# Nanobody variants against an Actinomycetes carrier domain-containing protein

The target is a carrier domain-containing protein from Actinomycetes.

Target sequence: MDANFPAVLQPFLKYAGGQEITGESRLRDLGLDSMQSIQLLFAVEDAYHVSLPDELLTDDTFATVGSLWAAIESVRPAAQEAS

Starting nanobody, numbered sequentially along the chain: EVQLVESGGGLVQPGGSLRLSCAASGRLSEFNVLAWYRQAPGKGRELVAGIIGEGMTVYADSVKGRFTISRDNAKNTLYLQMNSLRPEDTAVYYCAAARSYRGRPGVFGLGSMDYWGQGTLVTVSS

Computed backbone of the complex, before any changes:
């Protein structure tokens, strides 16, 4: 996952200060509430220039840092994969 | 044109439960945003719970842990299960839907919803 991804998430995670954020970190355990998850969605889409399709907009996608990154990676432009 | 019709409102004692239903005349699965709002007497309309996409759910802090939003695309119906009801939950509850979210960050803004139901009254009183 992108090295800057934890920094993008940190403003929305109440309990993330001073903790190591890994792909297995659970977003709810780091303090993400359901209303903040909407703001997190927009921040991630802006930061990585993507729009998540409806089938990825689920509570499961927002379960962990890794599941959210996997969703972002799955929709990033093919040009990044060709590089 | 899509019509949304709420049902299930009524009088209930504090601590009781109600389940609200919202039947859609079109296919509910075509809406990217589904929500329940409420408006108490003398107050503005406020978001209670919402669904974005296939199942990204959100809840107002005042109802978290007590209310559950869900949808059944086969029955073309949106639900709000309301448990542990309190007098301050007294309001007219509205079903709302939008085909897509536009104008971020206002995805649940009142102006972002394409369709509204007529409302169903919930009164929580002994």
């Amino acid at each position: 996952m992108d090295a800057n991804f934890p920094a993008v998430l940190q403003p929305f995670l109440k309990y993330a200060g001073g903790q190591e954020i890994t792909g297995e970190s659970r977003l709810r355990d780091l303090g993400l509430d359901s209303m903040q998850s909407i703001q997190l969605l927009f921040a991630v889409e802006d930061a990585y220039h993507v729009s998540l399709p409806d089938e990825l907009l689920t509570d499961d996608t927002f379960a962990t840092v890794g599941s959210l990154w996997a969703a972002i990676e799955s929709v990033r432009p093919a040009a990044q994969e060709a590089s | 044109e899509v019509q949304l019709v709420e049902s299930g409102g009524g009088l209930v004692q504090p601590g009781g439960s109600l389940r609200l239903s919202c039947a859609a005349s079109g296919r509910l699965s075509e809406f990217n945003v589904l929500a329940w709002y409420r408006q108490a007497p003398g107050k503005g309309r406020e978001l209670v719970a919402g669904i974005i996409g296939e199942g990204m759910t959100v809840y107002a802090d005042s109802v978290k842990g007590r209310f559950t939003i869900s949808r059944d695309n086969a029955k073309n119906t949106l639900y709000l299960q309301m448990n542990s009801l309190r007098p301050e939950d007294t309001a007219v509850y509205y079903c709302a839907a939008a085909r897509s979210y536009r104008g971020r960050p206002g995805v649940f803004g009142l102006g972002s919803m394409d369709y509204w139901g007529q409302g169903t009254l919930v009164t929580v009183s002994s």

None of these binders has been made or tested, and every structure and outcome is a computed prediction.

Mutant 1. Tyr101Phe, in the binder's CDR3 loop, is predicted to strengthen binding. Both rings rest against the target's Phe42 and Leu57, so the difference is the loss of a hydroxyl group. A purely nonpolar ring probably suits this hydrophobic patch better. The substitution is kept, and this becomes the best design so far.

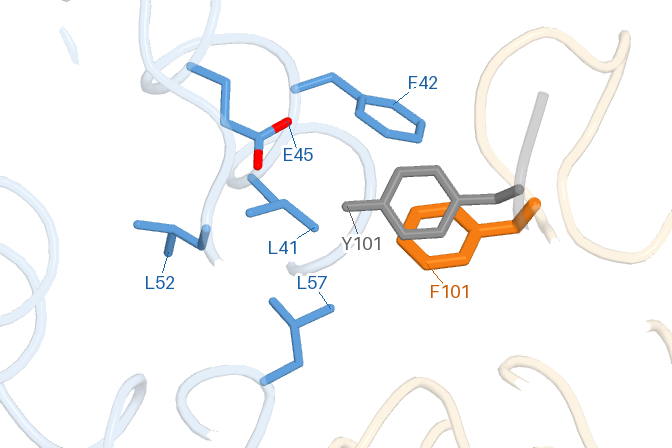
Tyr101Phe near target Leu41, Phe42 and Leu57, with the old side chain gray, the new one orange and target residues blue. Dashes in these pictures mark polar contacts in a single prediction; the text counts only contacts that most of the models share.

Mutant 2. With Tyr59Thr in CDR2 and Arg102His in CDR3, the nanobody is less likely to bind, by the model. Binder position 59 hydrogen-bonds to target Ser34 through its backbone, and threonine preserves that. Binder Arg102 forms a salt bridge with target Glu45 and a hydrogen bond to the backbone of target Leu52, whereas histidine only hydrogen-bonds to the glutamate. Its shorter reach and mostly neutral ring may explain the decline.

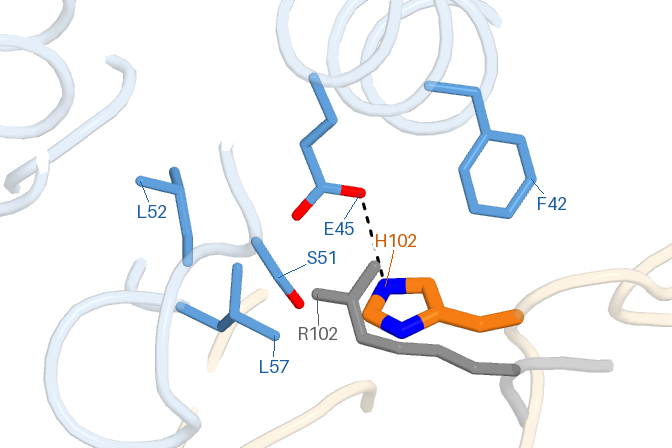
Arg102His with target Phe42, Glu45 and Leu52.

Mutant 3. Gly53Ala and Val58Leu, both in CDR2, are predicted to weaken binding greatly. Beforehand, binder Gly53 just grazes target Asp54 and Leu57, while binder Val58 nestles against Ser34, Met35 and Ile38 on a target helix. The model cannot place the mutant reliably, so its contacts are unknown. Both substitutions add bulk, and either could crowd the interface.

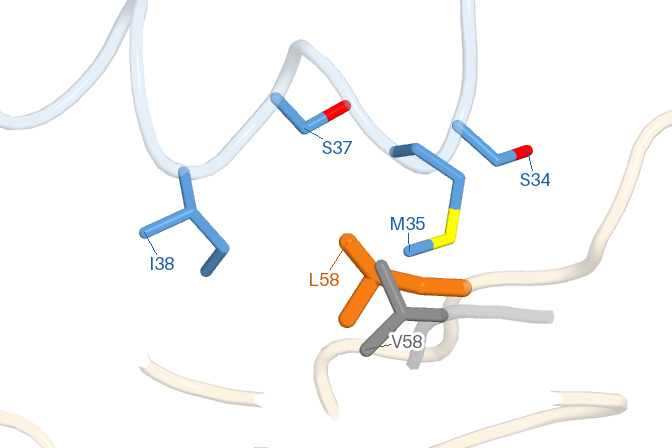
Val58Leu beside target Ser34, Met35, Ser37 and Ile38.

Mutant 4. The CDR2 pair Ile52Thr and Thr57Leu makes binding far less likely, by the model. In the best design so far, binder Ile52 leans on target Ile38, and binder Thr57 hydrogen-bonds to target Asp59 through both backbone and side chain. No dependable complex emerges for the mutant. It plausibly suffers from placing a hydroxyl beside a hydrophobic partner while removing one beside a charged partner.

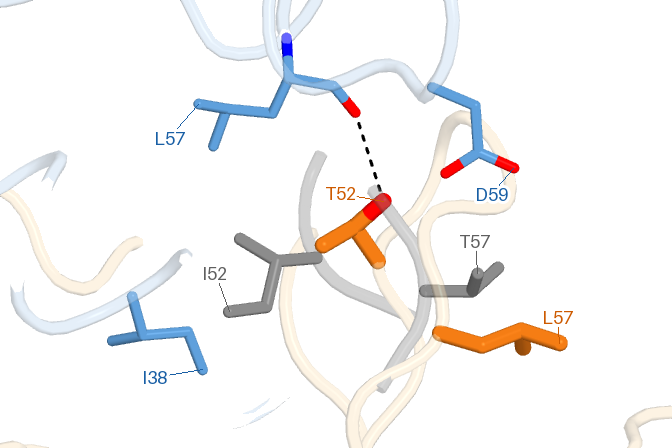
Thr57Leu and Ile52Thr with target Ile38, Leu57 and Asp59.

Mutant 5. Predicted binding weakens sharply with Gly53His and Met56Leu, again in CDR2. Binder Met56 normally sits among target Ser37, Ile38, Leu41, Leu57, Thr58 and Phe62, but this mutant has no trustworthy bound arrangement to compare. Glycine allows close approaches and backbone shapes that other residues resist, so binder position 53 is a suspect, although this pair cannot separate the two effects.

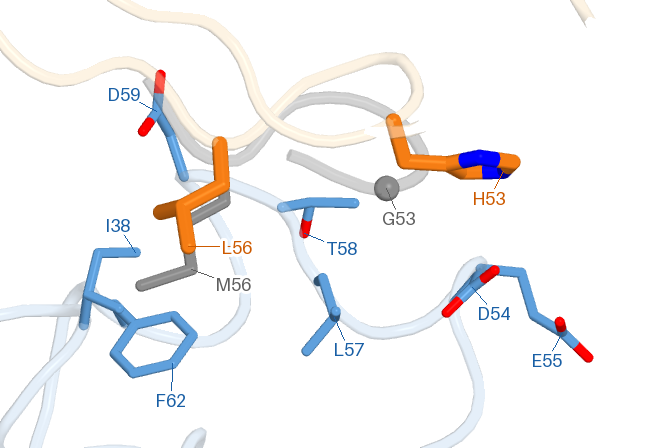
Met56Leu and Gly53His among target Ile38, Asp54, Leu57 and Phe62.

Mutant 6. Combining Ile52Tyr in CDR2 with Phe108Val in CDR3 is predicted to weaken binding. Both original residues touch target Ile38. The tyrosine still does, but the smaller valine has no stable contact with the target. A new hydrogen bond from binder Asn32 to target Asp54 does not make up the difference, which could reflect the lost ring, the bulky tyrosine or both.

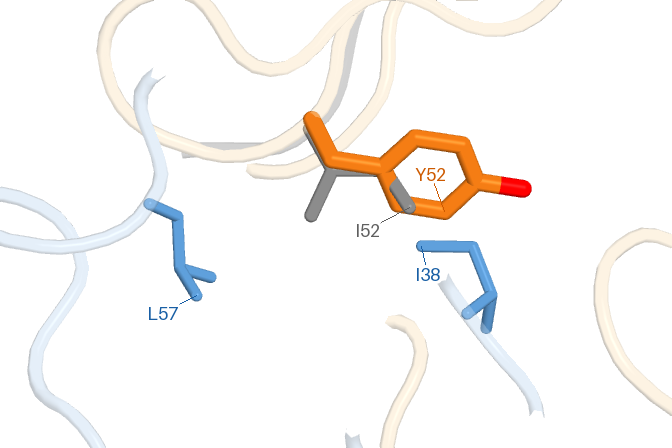
Ile52Tyr next to target Ile38 and Leu57.

Mutant 7. Ser100Asn, in CDR3, leaves predicted binding about the same. Neither residue makes a lasting contact with the target, so exchanging one small polar side chain for another probably has little to act on. The best design so far keeps its serine and still carries only Tyr101Phe.

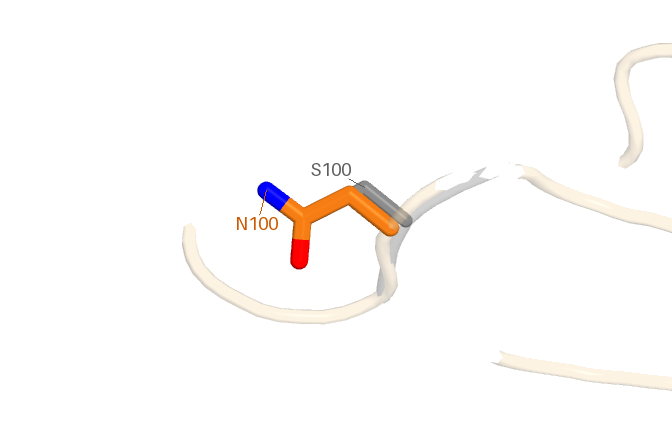
Ser100Asn, with no target residue near enough to draw.

Mutant 8. By the model, a nanobody carrying Gly53Ile in CDR2 and Arg102Leu in CDR3 is much less likely to bind. Its position on the target is too uncertain to read contacts from. Isoleucine puts a branched side chain where glycine skims the target surface, and leucine cannot reproduce arginine's bonds to target Glu45 and Leu52. Either change could be costly.

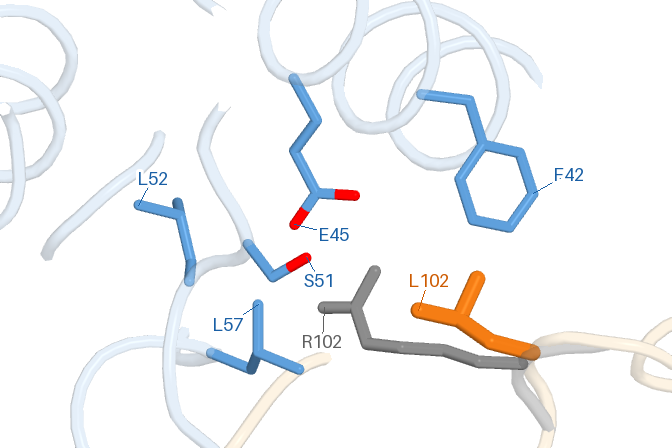
Arg102Leu, laid onto the earlier design's pose, near target Phe42, Glu45 and Leu52.

Mutant 9. Ile52Val together with Glu54Pro, both in CDR2, is predicted to weaken binding. Valine maintains the contact with target Ile38. The backbone of binder Glu54 hydrogen-bonds to the backbones of target Asp54 and Leu57, and proline touches those residues without forming the bonds. Proline lacks an amide hydrogen and restricts the chain's shape, making it the likelier cause. Binder Asn32 gains a hydrogen bond to target Asp54, apparently too little to compensate.

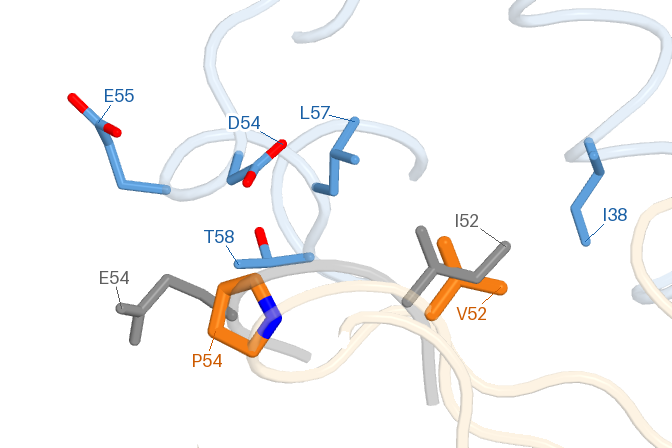
Glu54Pro and Ile52Val with target Ile38, Asp54, Glu55 and Leu57.

Mutant 10. Binding becomes less likely, by the model, with Tyr59His in CDR2 and Val107Phe in CDR3. Histidine retains the backbone hydrogen bond to target Ser34. At binder position 107, valine touches target Phe42, and phenylalanine reaches target Ile38 as well. These contacts do not explain the decline, but they show that touching more of the target need not improve a prediction.

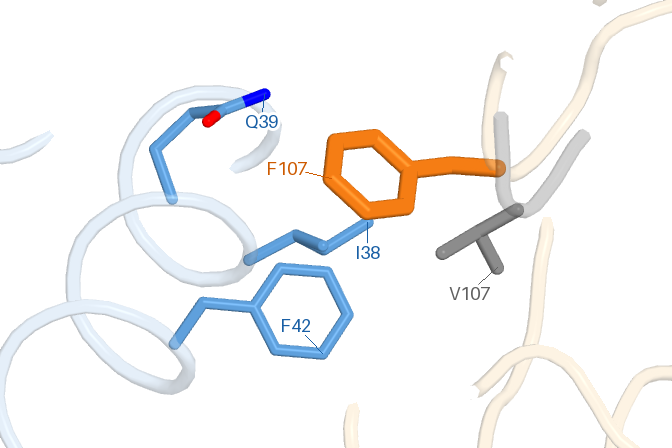
Val107Phe beside target Ile38, Gln39 and Phe42.

Mutant 11. The CDR2 substitutions Ile52Met and Val58Leu weaken predicted binding. Both new residues meet target Ile38, but the leucine loses valine's contact with target Met35, and binder Met56 no longer touches target Ile38. Binder Lys64 also comes near target Arg28, another positive charge. The longer side chains may shift how the loop sits on the helix. Since Val58Leu permits a modelled complex here, suspicion in mutant 3 leans toward Gly53Ala.

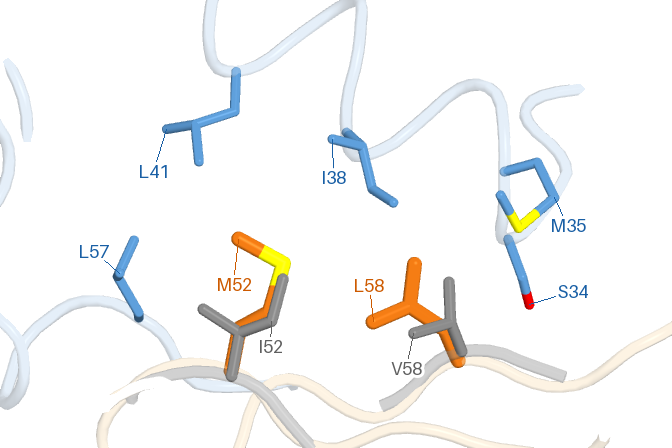
Val58Leu and Ile52Met near target Ser34, Met35 and Ile38.

Mutant 12. Ile52Val paired with Met56Leu, both in CDR2, is predicted to strengthen binding. Valine stays against target Ile38. Leucine keeps methionine's backbone bond to target Leu57 and all its neighbours except target Leu41, while binder Phe108 loses touch with target Ile38 and binder Glu54 gains target Thr58. More compact side chains may seat the loop better, though neither can be credited alone. Both join the best design so far, which suggests that their partners caused the trouble in mutants 5 and 9.

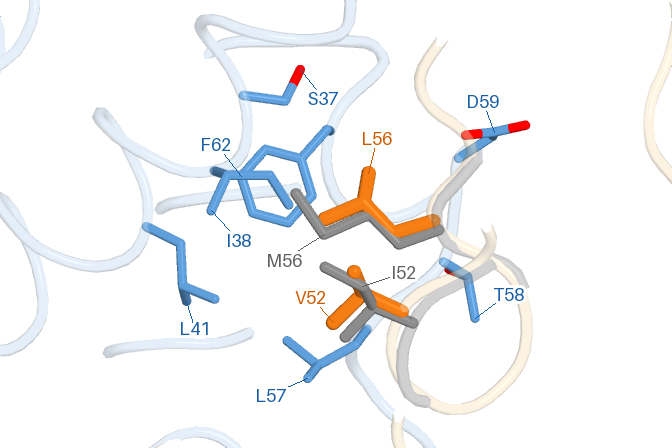
Met56Leu and Ile52Val among target Ser37, Ile38, Leu41, Leu57 and Phe62.

Mutant 13. With Glu54Val in CDR2 and Phe101Trp in CDR3, the model finds binding less likely. Valine preserves the backbone bonds to target Asp54 and Leu57, and tryptophan covers target Leu41, Phe42 and Leu57 as phenylalanine does. However, binder Leu56 loses its contact with target Ile38. The larger ring might nudge CDR2 out of place, but the valine could also be responsible.

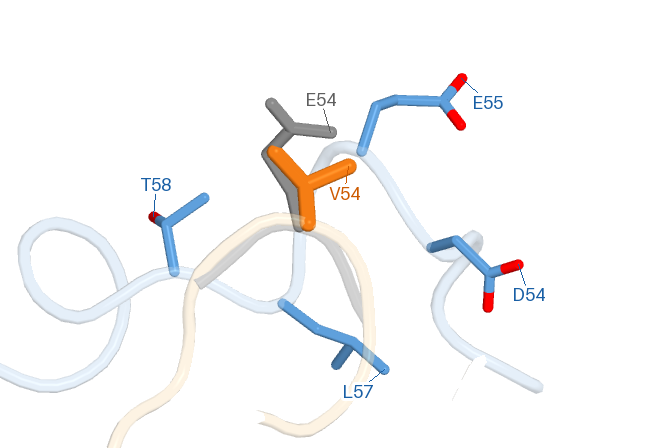
Glu54Val alongside target Asp54, Glu55, Leu57 and Thr58.

Mutant 14. Asn32Arg, in CDR1, is predicted to weaken binding severely. The asparagine only brushes target Asp54, whereas arginine forms a salt bridge with target Glu45 and a hydrogen bond to the backbone of target Leu52. These look like gains, but they are the very partners that binder Arg102 uses in the best design so far. Two positive side chains may be competing for one site.

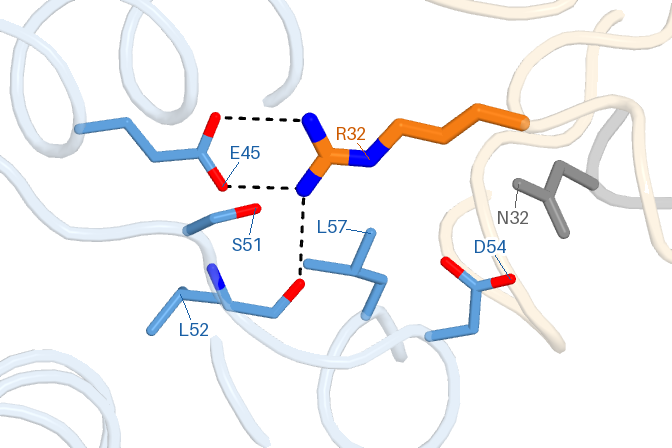
Asn32Arg with target Glu45, Leu52 and Asp54.

Mutant 15. Leu56Ile in CDR2 plus Arg102Lys in CDR3 leaves the nanobody far less likely to bind, by the model. Both look conservative, yet no convincing complex is found. Isoleucine branches closer to the backbone and may fit poorly among target Ile38, Leu57 and Phe62. Lysine keeps the charge but lacks arginine's broad hydrogen-bonding head, so it may fail to span target Glu45 and Leu52.

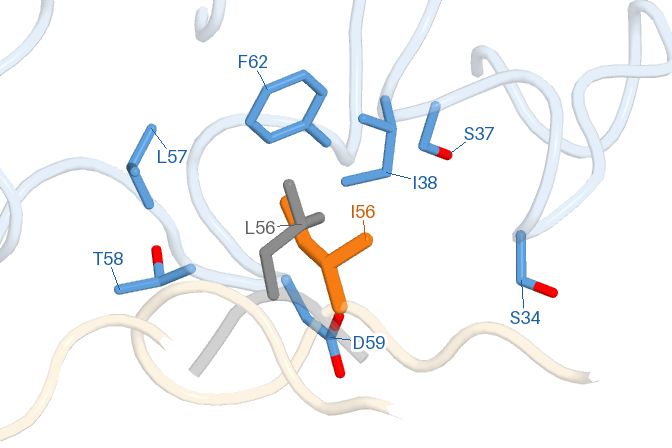
Leu56Ile amid target Ser37, Ile38, Leu57 and Phe62.

Mutant 16. Asn32Ser in CDR1 and Gly111Ser in CDR3 make binding more likely, by the model. At binder position 32, a glancing contact with target Asp54 becomes a hydrogen bond, a good use of serine's short hydroxyl side chain. Binder position 111 has no persistent target contact before or after. The new bond is the simplest explanation, though an effect on CDR3's shape remains possible. Both substitutions are carried forward in the best design so far.

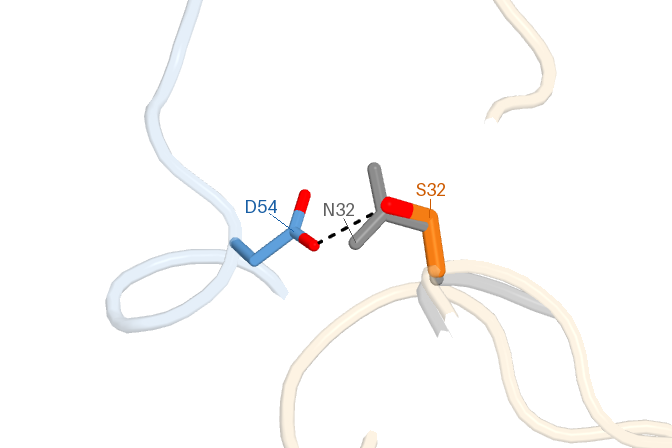
Asn32Ser next to target Asp54.

Mutant 17. Predicted binding is essentially unchanged by Tyr59Asn in CDR2. The hydrogen bond to target Ser34 comes from the binder's backbone and survives, as it does with threonine and histidine. This tolerance hints that the declines in mutants 2 and 10 owe more to Arg102His and Val107Phe. The best design so far retains its tyrosine.

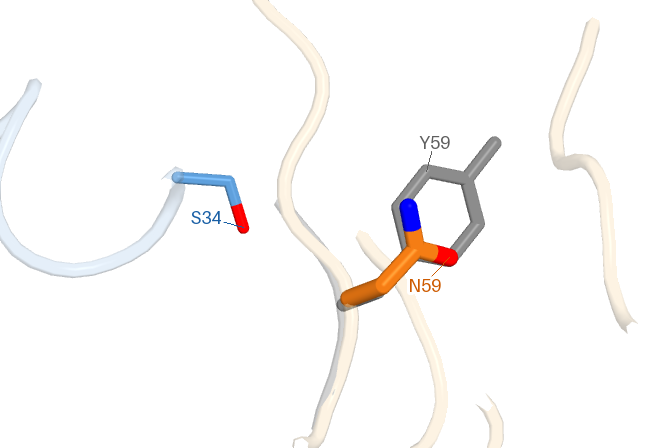
Tyr59Asn beside target Ser34.

Mutant 18. Phe101Tyr and Arg102Gly, neighbours in CDR3, are predicted to weaken binding. Tyrosine hydrogen-bonds to target Asp54 and still touches target Leu57, but leaves target Leu41 and Phe42. Glycine gives up arginine's bonds to target Glu45 and Leu52. Binder Arg104 steps in, lying against target Phe42 and forming salt bridges with target Glu45 and Asp46, but this seemingly falls short of the arrangement it replaces.

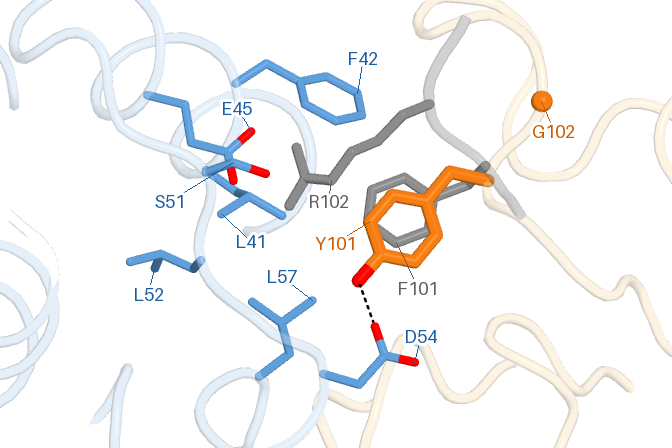
Phe101Tyr and Arg102Gly with target Phe42, Glu45, Asp54 and Leu57.

Mutant 19. The model rates binding as less likely with Gly55Asn and Val58Asn in CDR2. Binder Asn55 keeps glycine's backbone bonds to target Leu57 and Asp59, adding a contact with target Thr58 and a hydrogen bond to the backbone of target Asp59. Binder Asn58 still meets target Ser34 but loses target Met35 and Ile38. The lost hydrophobic packing probably outweighs the polar gains, and neither substitution is kept.

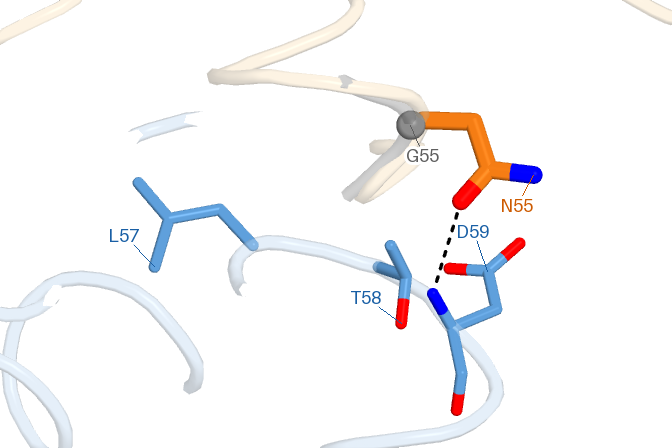
Gly55Asn near target Leu57, Thr58 and Asp59.

The best design overall is mutant 16, which carries Asn32Ser, Ile52Val, Met56Leu, Tyr101Phe and Gly111Ser. By the model it is far more likely to bind than the starting nanobody, and its interface is predicted with moderate confidence.

Final sequence: EVQLVESGGGLVQPGGSLRLSCAASGRLSEFSVLAWYRQAPGKGRELVAGIVGEGLTVYADSVKGRFTISRDNAKNTLYLQMNSLRPEDTAVYYCAAARSFRGRPGVFGLSSMDYWGQGTLVTVSS

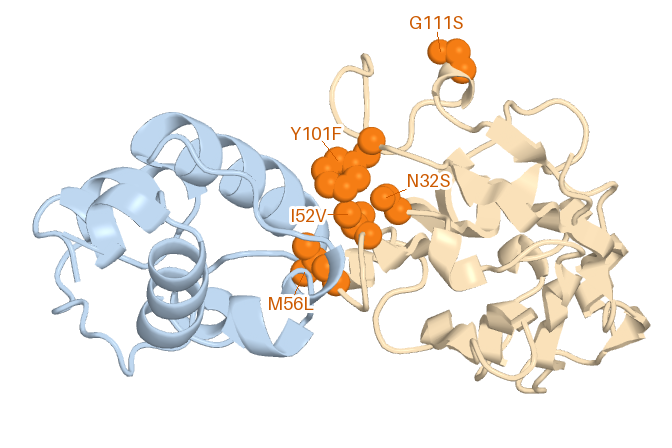
The final complex, with the target pale blue, the binder pale orange and side chains that differ from the start as orange spheres.

Against this target, the predictions favor a binder whose CDR2 carries much of the interface. The backbone of binder positions 54 to 56 pairs with the target's backbone at Asp54, Leu57 and Asp59, and binder Thr57 adds a side-chain bond to target Asp59. Modest hydrophobic side chains fare best around target Ile38: valine at binder positions 52 and 58, and leucine at 56. The binder's framework Leu47 extends this surface to target Met35.

In CDR3, the predictions favor phenylalanine at 101 against target Leu41, Phe42 and Leu57, valine at 107 against target Ile38 and Phe42, and arginine at 102 to link target Glu45 with the backbone of target Leu52. In CDR1, a small hydrogen-bond donor such as serine at 32 appears to suit target Asp54. Binder positions 59 and 100 both tolerate asparagine.

The clearest thing to avoid is arginine at binder position 32, which alone greatly weakens predicted binding. The other warnings come from paired substitutions and are less certain. Every mutant that replaces binder Gly53 or Arg102 fares worse, as do those with proline at 54, isoleucine at 56, leucine at 57, or larger or polar residues at 52 and 58. Overall, the model favors preserving the backbone pairing and a snug hydrophobic fit over adding bulk or charge.